# Side-chain swaps in a nanobody against a Kribbella FR47-like protein

The surface this nanobody covered lay mostly near the N-terminus of its target, an FR47-like protein from Kribbella, where a helix, a glycine-rich loop and neighbouring strands came together. Every structure here was predicted, and every verdict on binding was computed from those models rather than measured.

The target sequence: MIVWAAHGFGPGIRAWYEGDAVAVASPDVSKHDRLAVIGPVDDAVRLTADVLAEVGPSYRPFGDEALIRELAERVPGLGFSAAFGWMDSDTLPDLTTTAAWLDDESGLEELLAAASPSSYAWPGHPGVRRWAAVTGEHGELLSIAADAWSAPEVGFLAGVATHPVARGKGLSRQVCGFVTAELVKRHGRVGLMVNGDNTPAIKVYERLGYTYRRVAAASVRSWSPGGLHGERRA

The starting nanobody: EVQLVESGGGLVQPGGSLTLSCAASGFTIRNIKAAWYRQAPGKKRELVAGVLNKVLIHYMDSVKGRFTISRDNAKNSVYLQMNSLRAEDTAVYYCAAQGRRSGTFDYWGQGTLVTVSS

Predicted starting complex, target first:
């Protein structure tokens, strides 16, 4: 996760450490300014406080759930936002797939609107590089997934959606398996984020060789011109 | 008052090796992000390798397995060991370090030339 956040030390990536804790600030990665944090709790609390003062309130700390809950309790002005899953793999899936990279992105927005309207990945969004699909006999899009926000050392799979009429046919496994194989070949490893209650998707990813970790995000509480703690003019 | 001084560049044959050194003064390099960049004539400057502590190490694809970034705390220095050199590795190599408050690469050395030629 933090290796993915580091994005090969690319433009705009900032990184700090305190003792054995490490923080990486990544602007506009998968919908958010993100602050990946790892390490011992006491070091991470001091580090996160200092880094948030430098980078500002738009940055969302994320990491192991237990760590993020401690940060939310101990870093002034920080609140717990959500728990979710990080899954990653370095295994080439062993499956036959009819999925392929799309040359023409027509119809992607319609499918996402129908099947996954809360998706973070949309065609044309910054960092969403390419889309794969399983298509029907007449070229209709049945199941899709994106190569989005891939870092040099860790690819990222996003934008998974299967048309409602095509569900239950193993098509998401086909398209996710294709993208996973391509990203493992290119980057050596691939990651994704998944809601912890999305058991069907988690099982598909486990069958593709992914392993699940509980992670969480925090966010700076409401900010006002009077300071981090002020919600109103004092 | 922060200074970064590269050394160790030179002429080498394909398949040869060089060790680049970057000596830091005015701060302790152990605790900050450090990197090697290179720029070939007519090309954009590119990140070759980066390190933040022992947790985050990055290499560009074309040098992975051939180059090793390291640091020596006693000498306050960062190194780039370059093995199996190729003509395409010919460039001016720059050492860079982050500013503590900014978290970005604010400090740069003058560069050292590496030429790989028969």
């Amino acid at each position: 996760m933090i290796v993915w956040a580091a994005h090969g030390f690319g433009p705009g990536i900032r990184a700090w450490y305190e003792g054995d804790a490490v923080a990486v600030a990544s602007p506009d990665v998968s919908k958010h300014d993100r602050l990946a944090v790892i390490g011992p709790v006491d070091d991470a609390v001091r580090l996160t406080a200092d880094v948030l003062a430098e980078v500002g309130p738009s940055y969302r700390p994320f990491g192991d759930e237990a760590l993020i809950r401690e940060l939310a309790e101990r870093v002034p002005g920080l609140g717990f936002s959500a728990a979710f899953g990080w899954m990653d793999s370095d295994t080439l899936p062993d499956l036959t797939t009819t999925a392929a990279w799309l040359d023409d992105e027509s119809g992607l927005e319609e499918l996402l609107a129908a099947a996954s309207p809360s998706s973070y990945a949309w065609p044309g969004h910054p960092g969403v590089r390419r889309w794969a699909a399983v298509t029907g006999e007449h070229g209709e899009l049945l199941s899709i997934a994106a190569d989005a926000w891939s870092a040099p050392e860790v690819g990222f799979l996003a934008g998974v959606a299967t048309h409602p009429v095509a569900r239950g046919k193993g098509l998401s496994r086909q398209v996710c398996g294709f993208v996973t194989a391509e990203l493992v070949k290119r980057h050596g490893r691939v990651g994704l984020m998944v809601n912890g209650d999305n058991t069907p998707a988690i099982k598909v990813y486990e069958r593709l060789g992914y392993t699940y970790r509980r992670v969480a995000a925090a966010s700076v509480r409401s900010w006002s011109p009077g300071g981090l703690h002020g919600e109103r003019r004092a | 008052e922060v200074q970064l001084v590269e050394s160790g560049g030179g002429l080498v044959q394909p398949g040869g090796s060089l060790t680049l050194s970057c000596a830091a003064s005015g701060f302790t390099i152990r605790n900050i992000k450090a990197a090697w960049y290179r720029q070939a004539p007519g090309k954009k400057r590119e990140l070759v390798a980066g390190v933040l502590n022992k947790v985050l190490i990055h290499y560009m694809d074309s040098v992975k397995g051939r180059f090793t970034i390291s640091r020596d705390n006693a000498k306050n220095s960062v190194y780039l060991q370059m093995n199996s050199l190729r003509a395409e590795d010919t460039a001016v190599y720059y050492c860079a370090a982050q500013g503590r408050r900014s978290g970005t690469f604010d400090y740069w050395g003058q560069g050292t030339l590496v030429t790989v030629s028969s």

Numbering ran sequentially along each chain, without an antibody scheme. Each mutant was made from the working design, the best binder up to that point.

1. The first mutant combined G99->T and D106->E in the binder's CDR3, where neither original residue had steady target contact. As a result, predicted affinity fell. No reliable pose emerged, so contacts could not explain the loss.

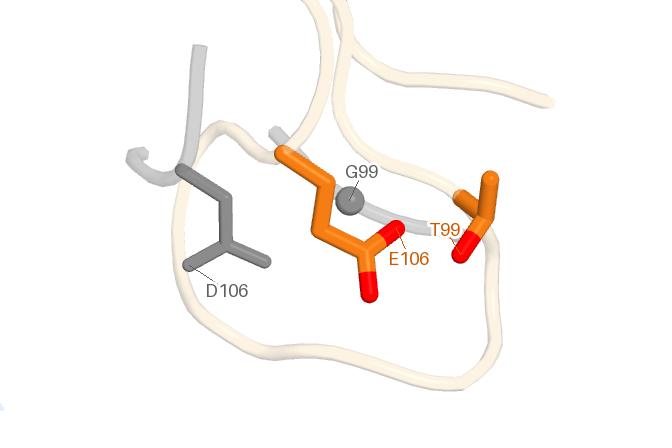
G99->T and D106->E, with old side chains gray and new ones orange; target residues, blue in close-ups, were too distant to draw. Dashes in these pictures mark polar contacts in a single prediction; some don't hold up in repeat predictions, and the text doesn't count them.

2. Q98->M replaced a CDR3 glutamine that grazed target A15 and W16. Upon this swap, the complex was predicted to form less readily. The binder's placement was uncertain, but glutamine's hydrogen-bonding amide, which methionine lacks, may have suited that strand.

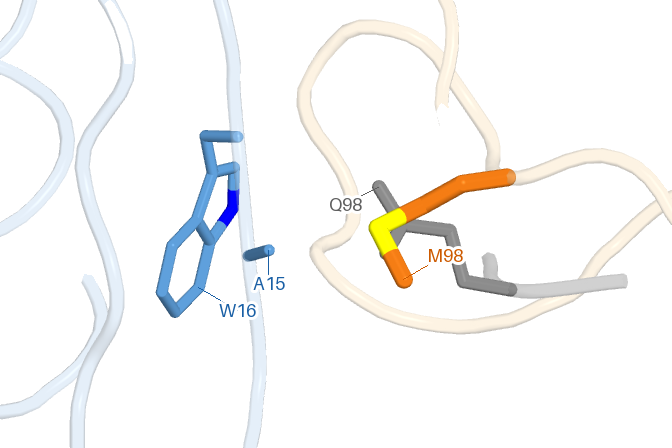
Q98->M beside target A15 and W16.

3. Next came H58->S and G99->N. In CDR2, H58 rested against target G8, P152 and E153 and hydrogen-bonded to E153, while G99 had no steady partner. The takeaway: predicted binding deteriorated. There was no dependable pose, though serine may have been too short to replace histidine's contacts.

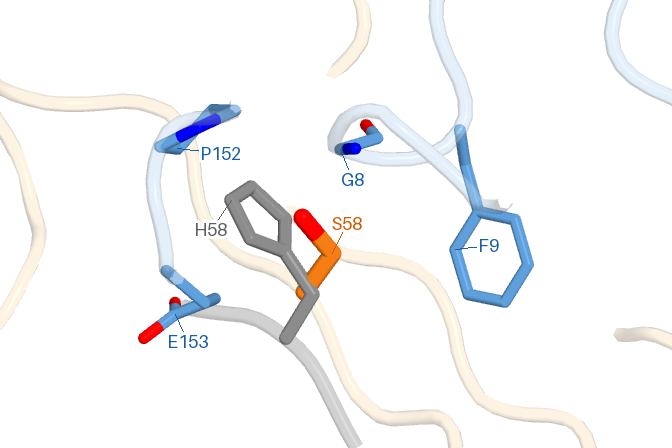
H58->S beside target G8, F9, P152 and E153.

4. L56->W and H58->L changed that same histidine and a CDR2 leucine lying against target I2, V3 and F9. After these swaps, the binder was expected to hold on more loosely than the working design. It could not be placed confidently; tryptophan's bulk or the loss of histidine's hydrogen bond might have been responsible.

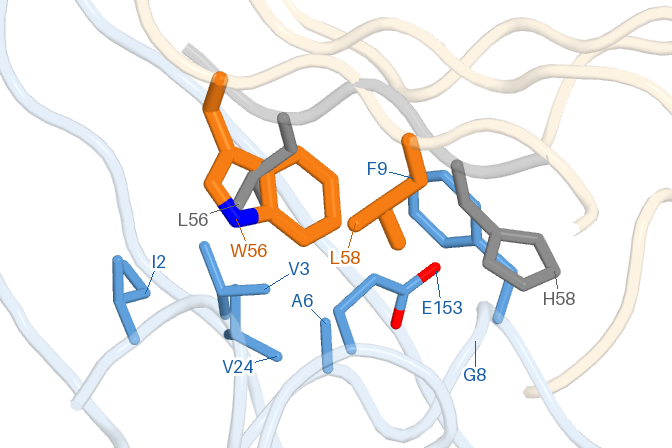
L56->W and H58->L near target I2, V3, G8, F9 and E153.

5. N31->L in CDR1 came with G50->Y in CDR2. N31 leaned on target Y17, and G50 brushed target F9. With both swaps in place, the models suggested, the binder plausibly bound worse. Both added hydrophobic surface, but no trustworthy pose showed which mattered.

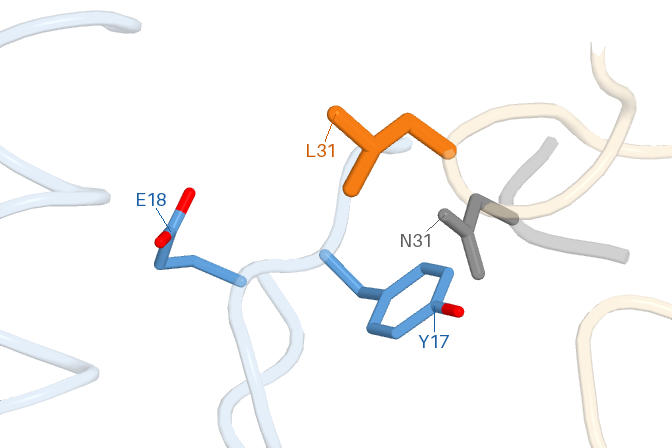
N31->L, laid onto the earlier design's pose, beside target Y17 and E18.

6. Y59->F and G103->A altered light contacts: Y59 in CDR2 skimmed target E153, and G103 in CDR3 skimmed target I13 through W16. Against the target, this form was predicted to perform worse than the working design. Its pose was unresolved, and so was the cause.

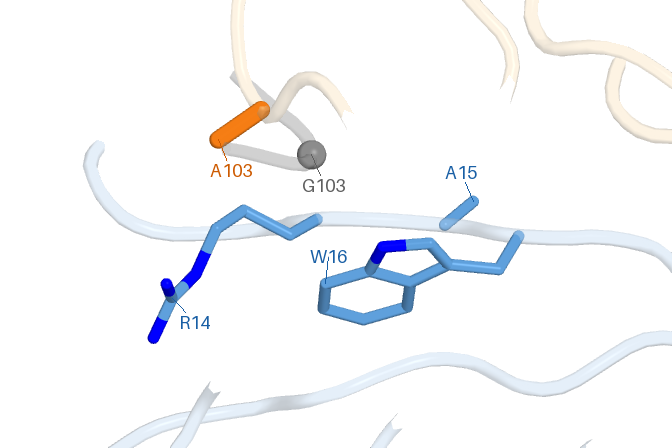
G103->A beside target R14, A15 and W16.

7. N31->G removed the CDR1 side chain that leaned on target Y17. As a result, predicted affinity rose sharply, and this mutant became the working design. The backbone of G31 now hydrogen-bonded with Y17, including to its main chain. Glycine's small size and flexibility probably eased the loop's approach to the target strand.

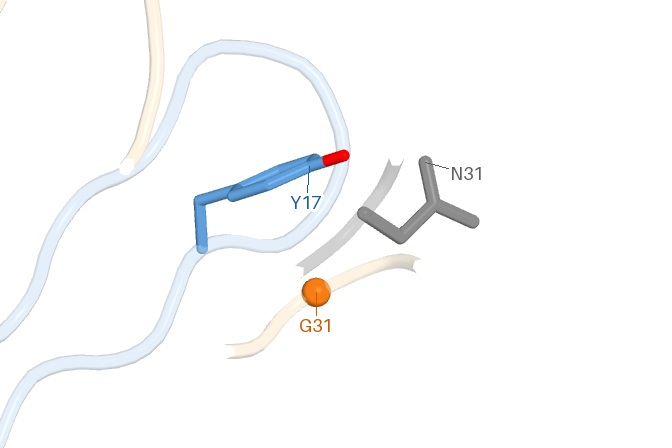
N31->G beside target Y17.

8. Y59->M was paired with R101->K. Y59 now had no steady contact, while R101 in CDR3 lay against target E54. Upon these swaps, the modelled complex formed far less readily. No firm pose was available. Lysine preserved the charge, so arginine's shape, or tyrosine's role within the nanobody, may have mattered.

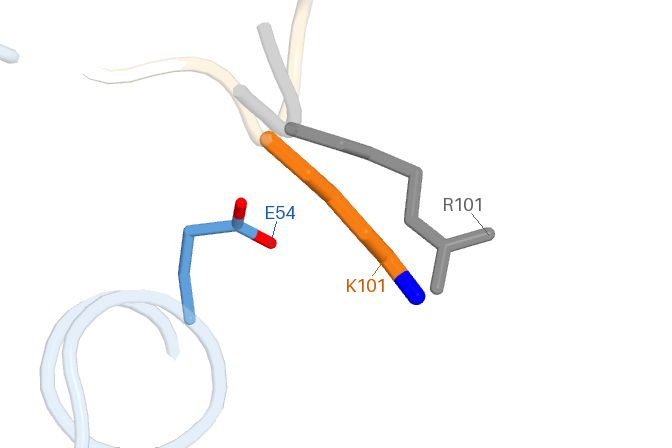
R101->K, laid onto the earlier design's pose, beside target E54.

9. K33->L replaced a CDR1 lysine that pressed against target F9 and hydrogen-bonded to the backbone of target I13. The takeaway: predicted binding held steady, and the working design kept its lysine. L33 still met F9, and binder Q98 took over the bond to I13, while binder L56 lost contact with target A6. Gains and losses apparently cancelled.

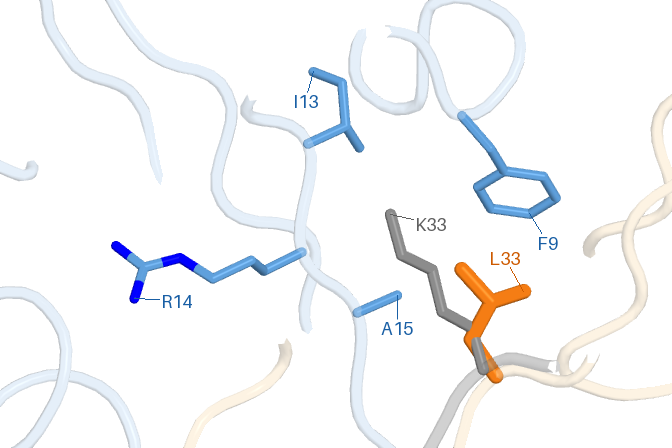
K33->L beside target F9, I13, R14 and A15.

10. N53->V and R100->I each introduced a branched hydrophobic residue. N53 in CDR2 sat against target Y17, and the backbone of R100 in CDR3 hydrogen-bonded to target W16. Afterward, the binder was predicted to hold on far more loosely than the working design. No convincing pose remained, though position 53 may have needed its polar amide.

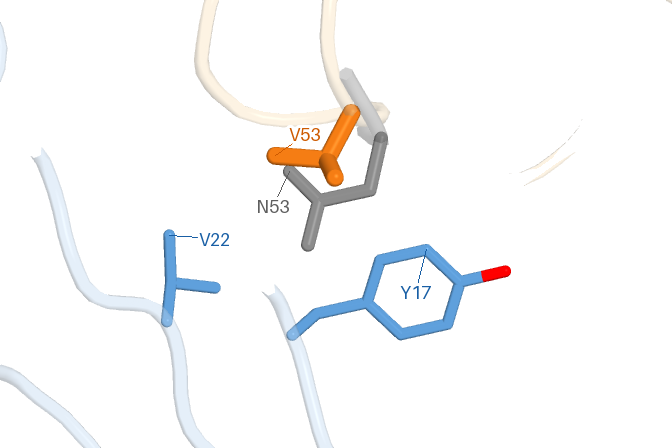
N53->V beside target Y17 and V22.

11. L52->I reshaped a CDR2 side chain lying across target A15, W16 and Y17. With isoleucine in place, the binder plausibly bound far worse, going by the prediction. Moving a single methyl group left no reliable pose, suggesting a site sensitive to shape.

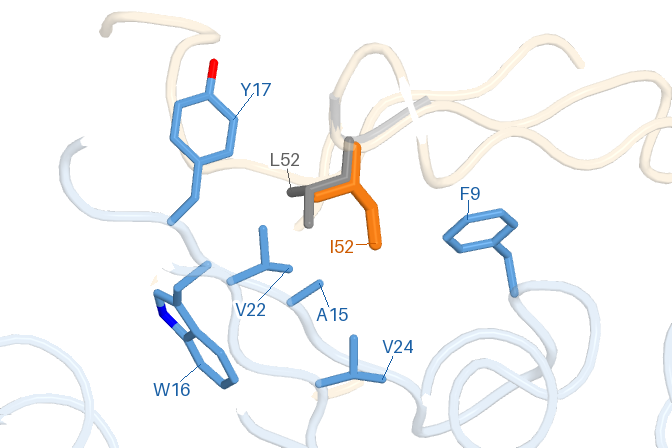
L52->I among target F9, A15, W16, Y17, V22 and V24.

12. K33->L returned, alongside V55->L in CDR2. K33 contacted target F9 and I13, while V55 only grazed target I2, V3 and I38. Against the target, this form was computed to perform far better than the working design, and both swaps were carried forward. L33 kept F9, L55 lightly touched target V22 and I38, and binder R100 lost its backbone bond to target W16. Since K33->L alone had been neutral, the gain pointed to L55, alone or together with L33. Leucine's longer reach may have suited this hydrophobic patch, although such light contacts hardly explained so large a change.

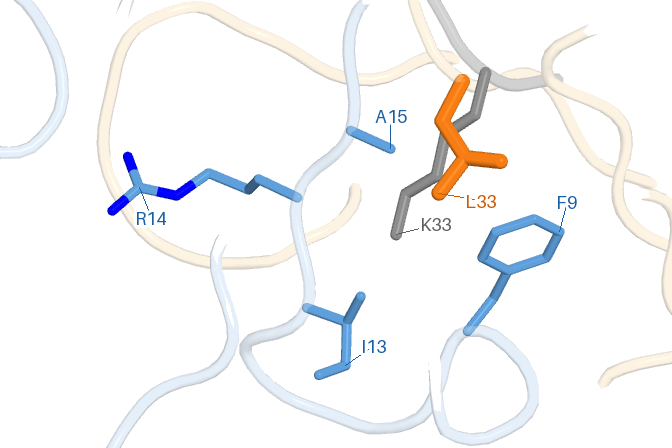
K33->L near target F9 and I13 through A15.

13. L52->V and R100->S shortened two side chains. L52 lay across target A15 through Y17, and R100 formed a salt bridge with target E54. As a result of the pair, predicted affinity increased, and both joined the working design. V52 kept the strand contacts and added target F9, while S100 only brushed target R14 and E54. Binder L33 gained packing and a main-chain hydrogen bond with target A15, and binder N53 bonded to the backbone of target G19. Valine branches like isoleucine but is smaller, so it perhaps allowed a closer fit, though neither swap was tested alone.

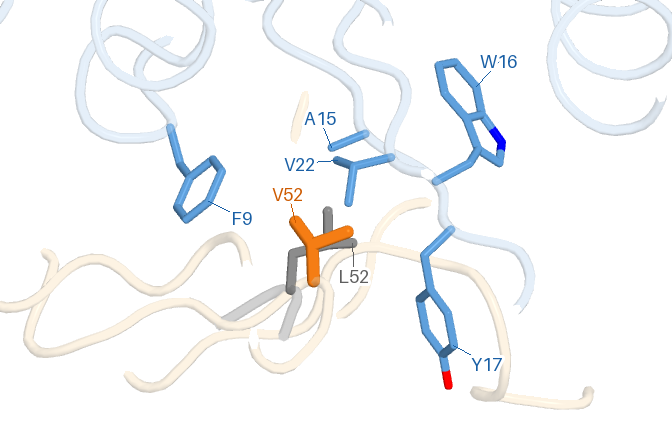
L52->V among target F9, A15, W16, Y17 and V22.

14. Q98->Y and F105->E both fell in CDR3. Q98 now lay along target R14, A15 and W16, hydrogen-bonding to the A15 backbone, and F105 grazed target F9. Upon these swaps, the complex was expected to form far less readily. Y98 scarcely reached A15, and E105 had no steady contact. Binder N53 lost its bond to target G19, although binder G103 gained one to target E54. Losing glutamine's bond probably hurt, and the new charge may have too.

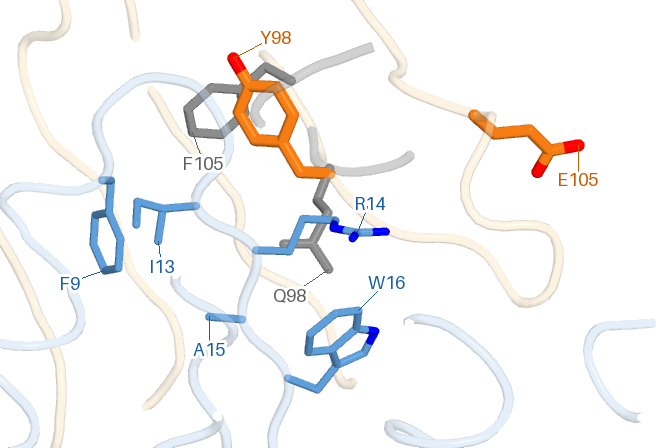
Q98->Y and F105->E near target F9 and I13 through W16.

15. V51->G and Q98->N trimmed that same glutamine and a CDR2 valine that lightly touched target F9. The takeaway: predicted binding deteriorated greatly. G51 still brushed F9, but N98 only skimmed target A15 and W16, without the hydrogen bond. Binder V52 and R71 lost their packing against target F9 and Y17, respectively. Asparagine was likely too short, and glycine may have loosened CDR2.

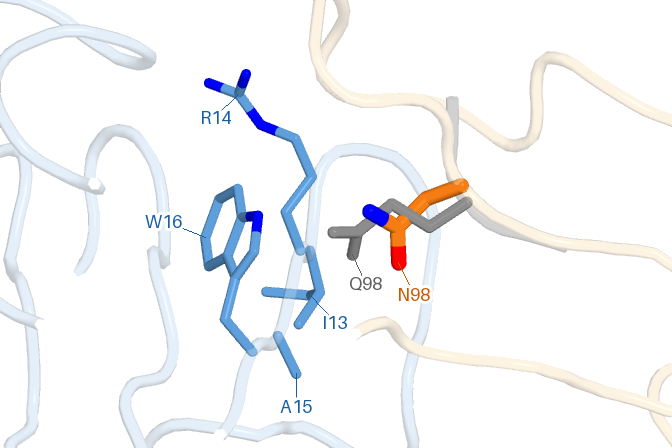
Q98->N beside target I13, R14, A15 and W16.

16. L56->F came with R101->Q. L56 nestled among target V3, A6, F9 and V22, and the backbone of R101 hydrogen-bonded to target R14. After these swaps, the modelled binder held on more loosely than the working design. F56 added target I2 and V24, and binder V52 gained target V22 as binder L55 lost it. However, Q101 merely grazed R14, and binder R71 lost its hydrogen bond to target Y17. The extra packing apparently did not repay those losses.

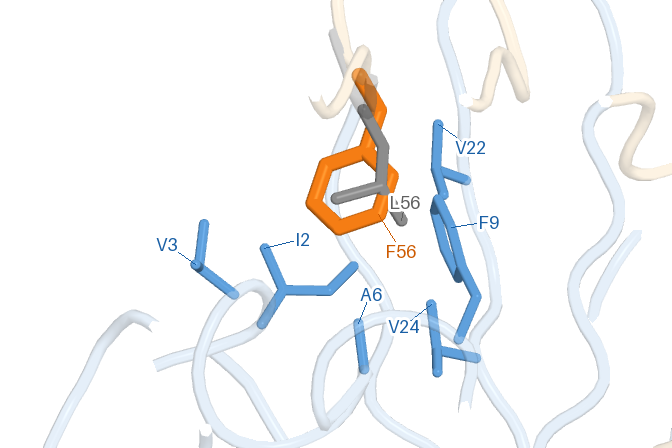
L56->F among target I2, V3, A6, F9, V22 and V24.

17. G31->R and S102->I enlarged two small residues. G31 paired with the backbone of target Y17, and S102 in CDR3 skimmed target G12 and R14. With both swaps in place, the binder plausibly bound worse, according to the models. R31 kept the backbone bond and added salt bridges to target E18 and D50, but I102 had no steady contact, and binder R71 lost its bond to Y17. Glycine was therefore not essential for backbone pairing, though its small size may have helped neighbouring contacts; either swap could have caused the decline.

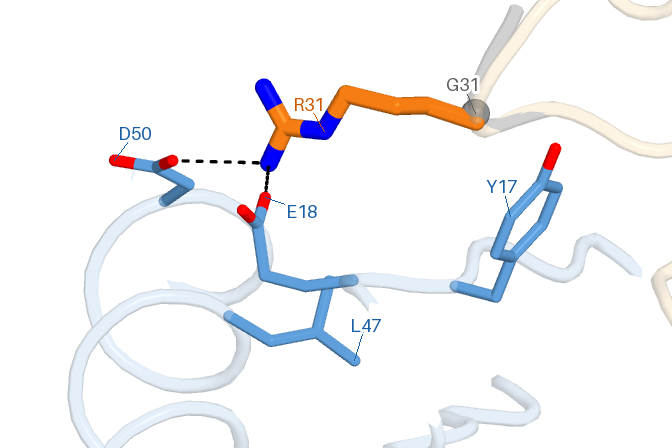
G31->R near target Y17, E18, L47 and D50.

The best design overall was mutant 13, carrying N31->G, K33->L, L52->V, V55->L and R100->S. It was predicted to bind far better than the start, with a confidently modelled interface.

Its sequence: EVQLVESGGGLVQPGGSLTLSCAASGFTIRGILAAWYRQAPGKKRELVAGVVNKLLIHYMDSVKGRFTISRDNAKNSVYLQMNSLRAEDTAVYYCAAQGSRSGTFDYWGQGTLVTVSS

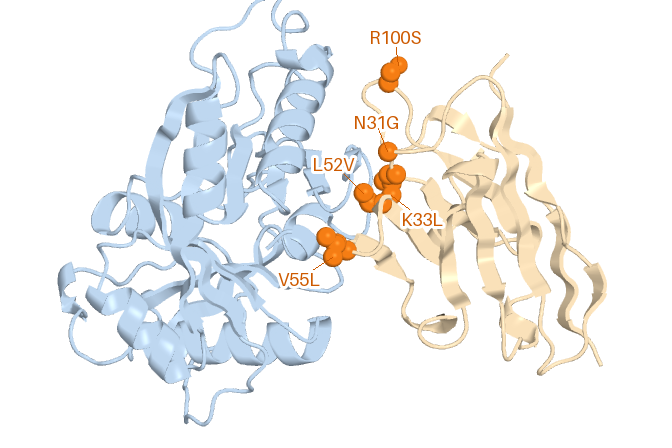
The final complex, with the target pale blue, the binder pale orange and side chains differing from the start as orange spheres.

So what did this target want? The predictions favored hydrogen bonds to its exposed backbone. Binder G31 and L33 paired main chain to main chain with target Y17 and A15, while binder N53, Q98 and T104 bonded through polar side chains. That called for a small residue at 31 and an amide of glutamine's length at 98.

They also favored modest aliphatic side chains over the hydrophobic patch around target F9 and V22: valine at binder position 52 and leucine at 55 and 56. Around these, binder H58 bonded to target E153, binder K54 formed a salt bridge with target D20, and framework R71 and N73 held target Y17.

The predictions argued against isoleucine at 52 and methionine at 98. Less certainly, because those swaps came in pairs, they disfavored aromatic bulk at 56 and replacing N53, H58 or R101. Extra salt bridges were no guarantee of better predicted binding; a close fit along the strand appeared to matter more.